# A nanobody against a Solimonas HPF/RaiA protein

An arginine stands out from a strand of the target, an HPF/RaiA family ribosome-associated protein from Solimonas. The starting nanobody lays its CDR3 loop along that strand, pairing backbone with backbone, and meets the arginine with an aspartate. All structures and binding effects here come from prediction, and none is measured.

Target: MLQPLQMTFRNLEPSPALETRIRKFAERIDRFYGAIVGCRVVVDRQNGGASPQGLYRASVDLRLPGASIASTRSRGGQHAHEDPYVAVRNAFDAITRLLESHARRQRRPASRRIAAA

Starting nanobody: QVQLQESGGGLVAAGGSLRLSCAASGNSISGDSMGWYRQAPGKERELVASITSRGRTNYADSVKGRFTISRDNAKNTVYLAMASLKPEDTAVYYCAALRGYVVSGFLPDERWIDYWGQGTQVTVSS

Co-folded model of the target and the binder:
Amino acid sequence: MLQPLQMTFRNLEPSPALETRIRKFAERIDRFYGAIVGCRVVVDRQNGGASPQGLYRASVDLRLPGASIASTRSRGGQHAHEDPYVAVRNAFDAITRLLESHARRQRRPASRRIAAA
Amino acid sequence: QVQLQESGGGLVAAGGSLRLSCAASGNSISGDSMGWYRQAPGKERELVASITSRGRTNYADSVKGRFTISRDNAKNTVYLAMASLKPEDTAVYYCAALRGYVVSGFLPDERWIDYWGQGTQVTVSS
């Protein structure tokens, strides 16, 4: 990646284990897709008072040459979960699917790809 | 919601010092990452200094050793102490906040910042 991985935690104490897991996910994406300009990961604990255990949401935003994609644009990337590791995995699974879709459109120039930028 | 208000800008001679303050209101910033950006006429806004909720700091190479960012969570305020000022430091300085703890110590691209102040002018004369 051209820019360092940006990692933000909201309403929770970050852990070295979770940070390490996030870095490994980002490294895998960078190895496979090569053209990532920047990557932002946010982990947010929703502790609005009603749920004592809280739920976690994670999001992954990628900046590509001429484009941006976000895990929250996929149904699987929007789900809160009581385990922050699962929330992170789900967000990376979602962004990977969106990135694969984007990469296929770049290899096959067609009129439908005009909206992807 | 957080409102940010900068103060302490002004005209100063080269080699001089200024201290900028950024007072936050609406919510506590104690859990947030804070920073100072600047924008000179005709240039892009650039990160000057940042400080995480845990006190980790980062500086642009052009200001290292001359500028110091600090925070006082009890006063809900962030500071930028500027020393050995140069004419090239002339710019509008903006306080910025990003909700949450930023692990890398870098604030991101300005598009990912959650809150901005109105800016304060710093002018360094030769």

Numbering runs sequentially along each chain, with no antibody scheme. Every replacement is in the binder, and in CDR3 unless noted. Each mutant is compared with the parent sequence, the best design up to that point.

## The strand and the neighbouring charged patch

Does V102M leave predicted binding better or worse? Neither; it looks about equal. Valine rests against target Q6, while methionine only grazes Q6, M7 and T8, so the longer side chain seems to find no pocket. Valine stays.

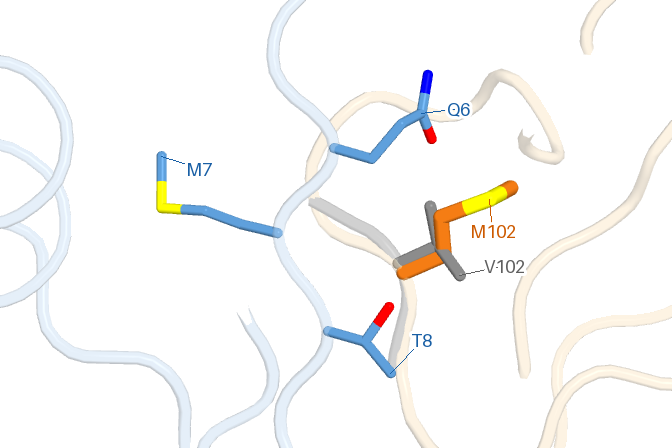
V102M beside target Q6, M7 and T8, with the old side chain gray, the new one orange and target residues blue. Only one of the repeated predictions is pictured each time, with dashes for its possible hydrogen bonds; the text counts only contacts that most of the models share.

Does W112Y favour binding or disfavour it? The prediction favours it. Tyrosine lies against target R40 and D61 as tryptophan does, and binder S104 and the F106 backbone gain hydrogen bonds to target Q6. The smaller ring may let the loop settle more closely. This mutant becomes the parent sequence.

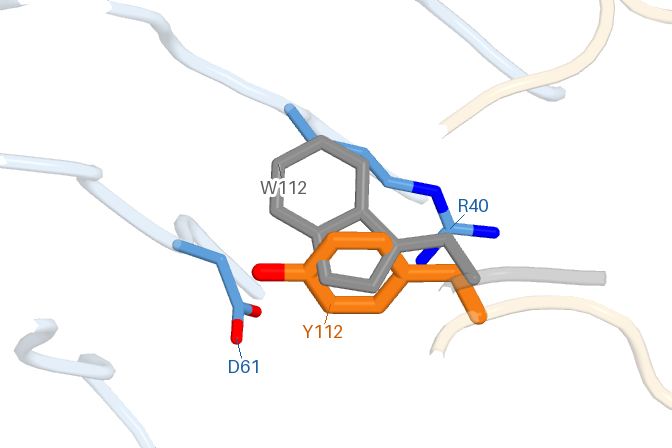
W112Y with target R40 and D61.

What is the binding outcome of D109G? Predicted binding is greatly impaired. The aspartate forms a salt bridge with target R63, and the mutant cannot be placed reliably. Glycine removes the side chain and may also loosen the loop, so it is dropped.

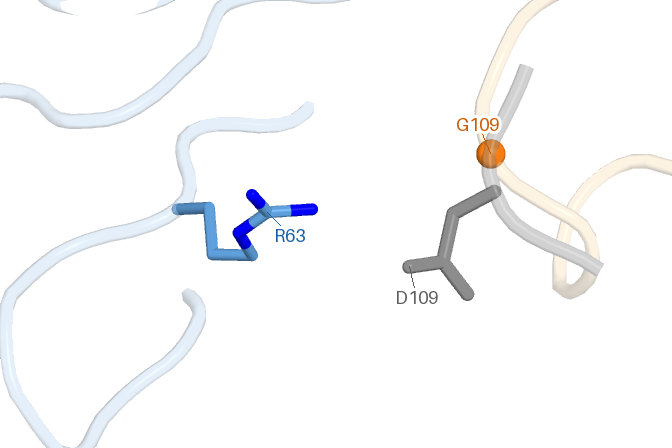
D109G, laid onto the earlier design's pose, with target R63.

## Around target R10 and E13

Is binding better or worse with R54N/R99Q? Worse, by prediction, and the pose becomes uncertain. In the parent sequence, R54 in CDR2 forms a salt bridge with target E13, while R99 lies along target R10 and hydrogen-bonds to it through the backbone. Both positive charges go together, so neither replacement can be blamed alone.

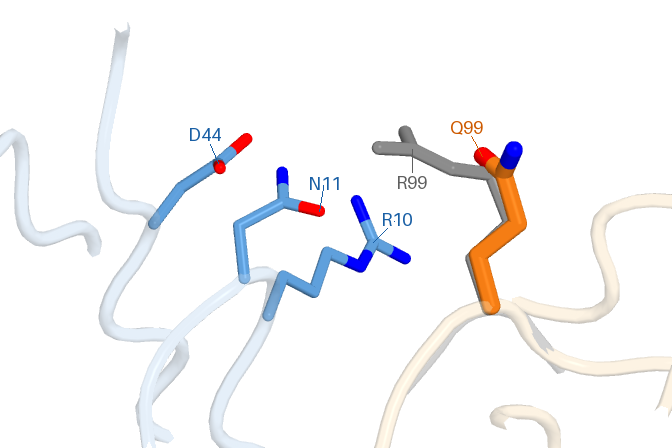
R99Q with target R10, N11 and D44.

Does R99Y favour binding? It is predicted to disfavour it, with no dependable pose. Removing a positive charge beside target R10 might seem helpful, but arginines can stack despite their like charges, and tyrosine may not reproduce that fit.

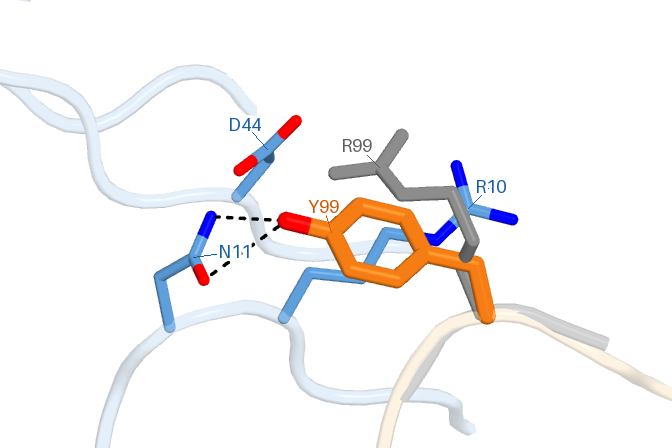
R99Y with target R10, N11 and D44.

How does G100P affect binding? Modelled binding is severely impaired, and the binder's position is unresolved. Glycine only brushes target T8, F9 and R10, but it precedes Y101, whose backbone pairs with F9. Proline probably restricts the backbone shape this stretch needs.

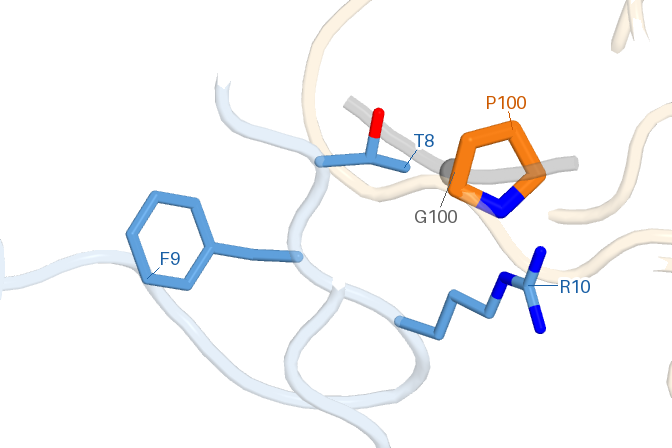
G100P with target T8, F9 and R10.

## Along the CDR3 loop

Does V102L/P108I bind better or worse than the parent sequence? It is predicted to bind worse. Leucine presses more closely on target Q6, while position 108 trades light contact with Q6 and R40 for light contact with Q3. Binder S104 hydrogen-bonds to the target L5 backbone instead of Q6, and the F106–Q6 bond and R54–E13 salt bridge disappear. The pair appears to shift the binder.

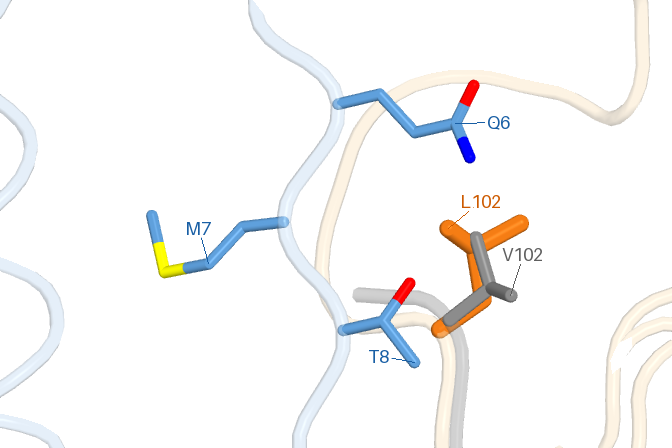
V102L with target Q6, M7 and T8.

Does R99K/L107R favour or disfavour binding? The prediction strongly disfavours it and yields no trustworthy pose. Lysine keeps the charge beside target R10 but lacks arginine's flat end, while L107R adds charge where leucine skims target Q6. Their effects cannot be separated.

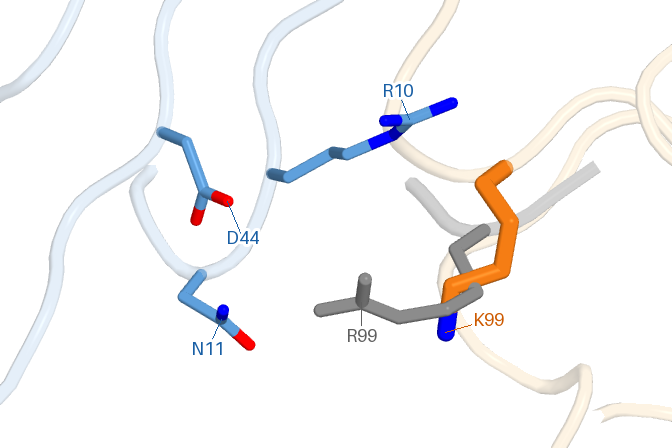
R99K with target R10, N11 and D44.

What does R99A do to binding? It sharply impairs predicted binding, leaving the pose undetermined. Alanine could still make a backbone hydrogen bond, so the loss suggests that the arginine side chain itself matters, perhaps by lying along target R10. R99 stays.

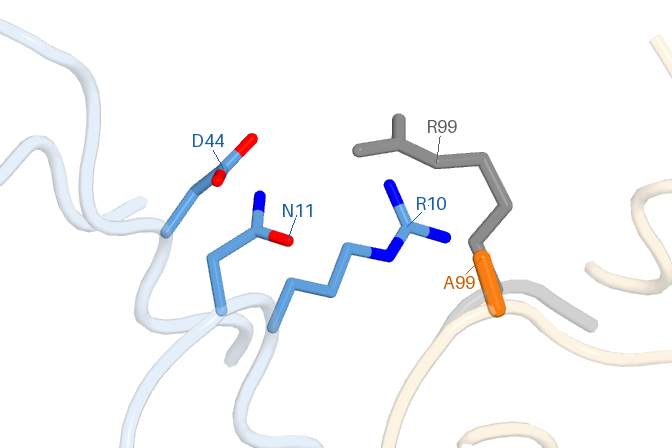
R99A with target R10, N11 and D44.

Is D114I better or worse for binding? Far worse in the model, which finds no convincing pose. Isoleucine cannot replace the aspartate's salt bridge to target R10, and that charge pair probably helps anchor the loop.

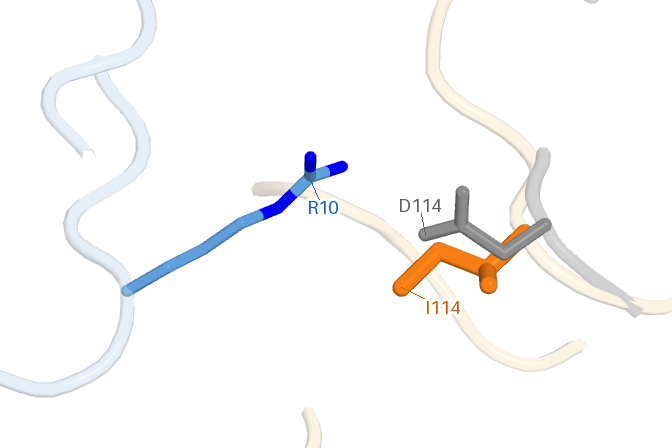
D114I, laid onto the earlier design's pose, with target R10.

Does V103A/F106L favour binding or disfavour it? Neither, the prediction suggests. Alanine keeps the backbone pairing with target M7 and contact with M7 and F9, but no longer reaches E19. Position 106 and binder S104 lose their hydrogen bonds to target Q6. These losses seem tolerable together, but the parent sequence stands.

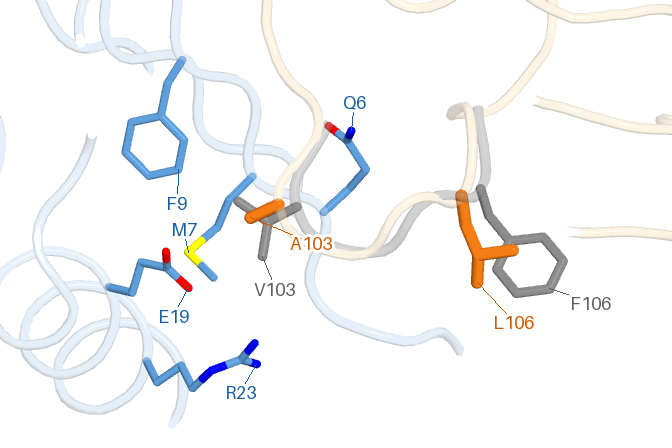
V103A/F106L with target Q6, M7, F9, E19 and R23.

## Target Q6, R40 and D61

What is the binding outcome of S104G? Predicted binding improves. Serine's hydrogen bond to target Q6 goes, and glycine makes no lasting target contact, but binder Y112 gains a hydrogen bond to target D61. Glycine may let the loop turn in a way that seats the tyrosine better. The replacement is carried forward.

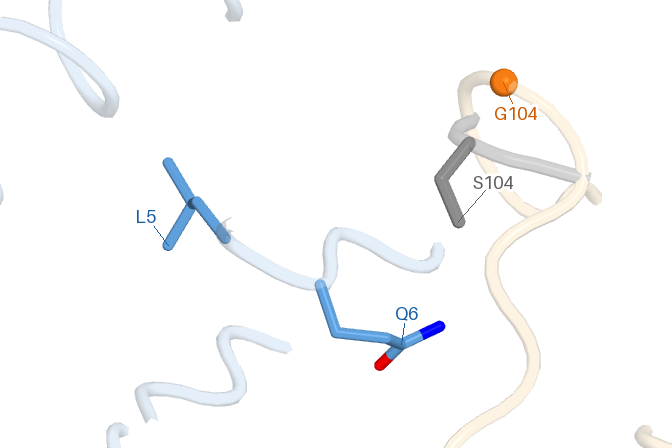
S104G with target L5 and Q6.

Does L107E leave binding better or worse? Much worse, as modelled. Glutamate sits closer to target Q6 than leucine does, and binder V102 gains contact with T8. However, the F106–Q6 and Y112–D61 hydrogen bonds vanish, along with P108's contact with Q6. A charge here may disturb the loop's arrangement.

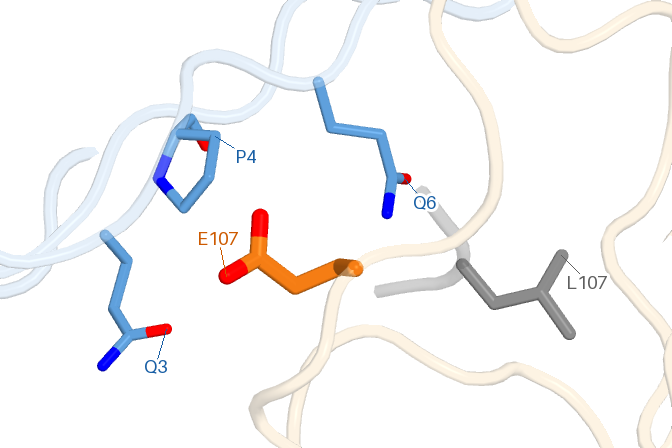
L107E with target Q3, P4 and Q6.

Does Y112V favour binding? It is predicted to disfavour it heavily. Valine still meets target R40 but loses both the contact and the hydrogen bond with D61, although binder V102 gains contact with T8. Valine is probably too short to span this patch.

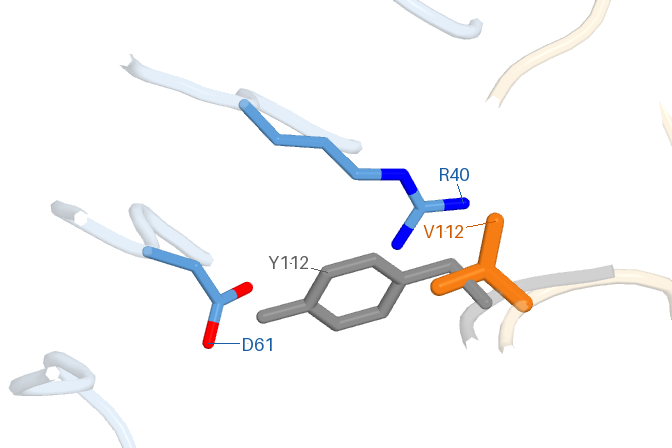
Y112V with target R40 and D61.

How does binding fare with P108D/Y112F? Computed binding is badly impaired. Aspartate gives up proline's contacts with target Q6 and R40. Phenylalanine spreads across G38, R40, D61 and R63 and makes a backbone hydrogen bond to R40, but has no hydroxyl for D61. Binder D114 gains a salt bridge to R40, and V102 and L107 close on Q6, while F106 loses its bond there. The new contacts apparently do not compensate, and either replacement could be responsible.

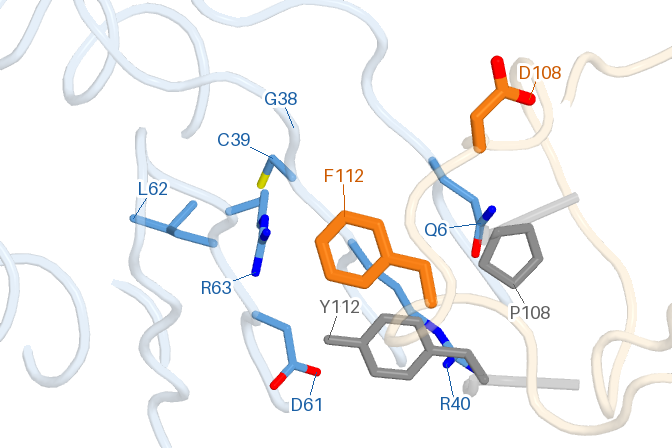
P108D/Y112F with target Q6, G38, R40, D61 and R63.

## The flanks of the site

Is L98F better or worse than the parent sequence? Far worse for predicted binding, with no reliable placement. Leucine only lightly meets target Q6, T8, R10 and R40. Such slight contacts do not explain the loss, though a rigid ring might crowd the site or the loop.

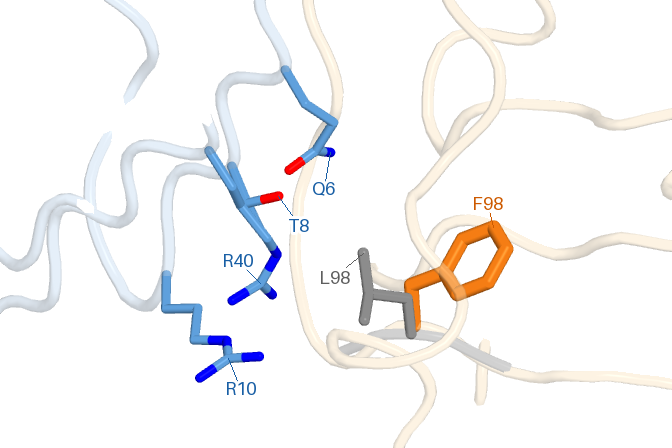
L98F, laid onto the earlier design's pose, with target Q6, T8, R10 and R40.

Does D109F favour or disfavour binding? Neither, it seems from the prediction. Phenylalanine exchanges the salt bridge to target R63 for contact with V37 and R63, and binder R111 leaves R63 to pair with D61. At target Q6, contacts from V102 and L107 replace those from F106 and P108. Given the glycine result, position 109 may need a side chain that engages R63, charged or not. Aspartate stays.

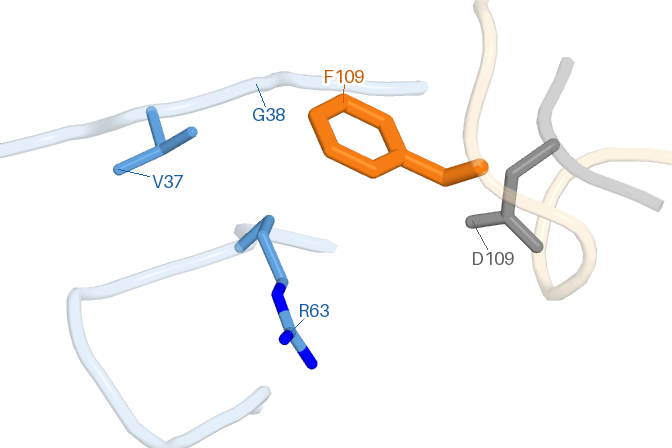
D109F with target V37, G38 and R63.

What is the binding outcome of Y101Q/F106I? Predicted binding improves. Glutamine keeps the backbone pairing with target F9 and the contact with P14, and its amide adds a hydrogen bond to E13. Isoleucine keeps the backbone bond to target Q6 and also nestles against it. Either or both may help, and both are kept.

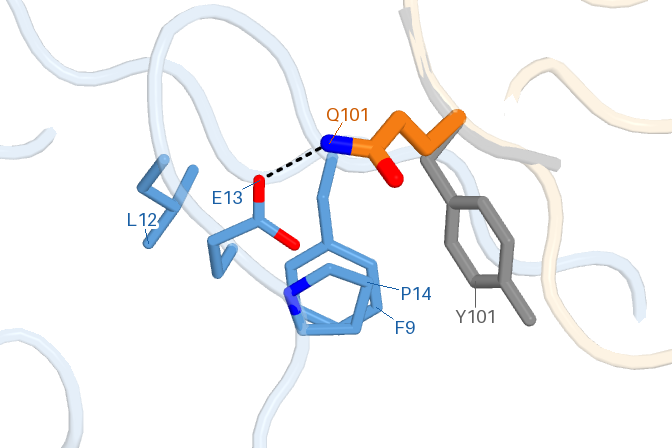
Y101Q with target F9, L12, E13 and P14.

## What the target wants

The best design carries Y101Q/S104G/F106I/W112Y. It is predicted to bind far better than the starting nanobody, with moderate confidence in the modelled interface.

Final nanobody: QVQLQESGGGLVAAGGSLRLSCAASGNSISGDSMGWYRQAPGKERELVASITSRGRTNYADSVKGRFTISRDNAKNTVYLAMASLKPEDTAVYYCAALRGQVVGGILPDERYIDYWGQGTQVTVSS

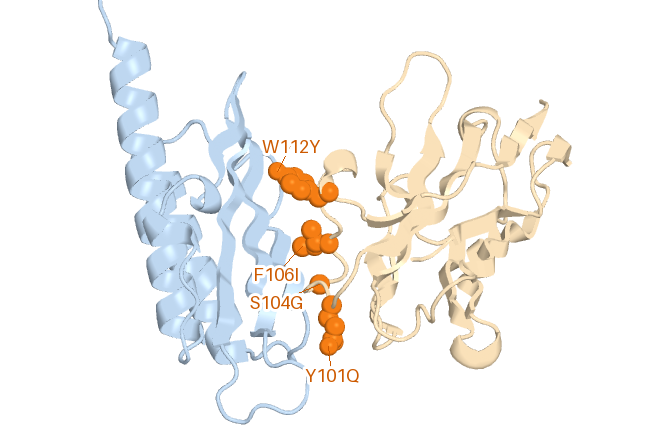
The whole final complex, with the target pale blue, the binder pale orange and side chains that differ from the start as orange spheres.

The predictions favour a CDR3 that pairs its backbone with target F9 and M7 through binder positions 101 and 103, with glycine at 100 and 104. Target R10 is best met by binder R99 and D114. Target E13 takes a salt bridge from R54 and a hydrogen bond from Q101, while Q6 contacts I106 and P108, though none of these binder residues is tested alone. Across target R40 and D61, tyrosine at 112 supplies both a ring and a hydroxyl. Beside target R63, aspartate or phenylalanine at 109 serves about equally.

The predictions argue against replacing R99, removing the acid at 114, or placing a bulky ring at 98, proline at 100, a charge at 107, glycine at 109 or a short side chain at 112.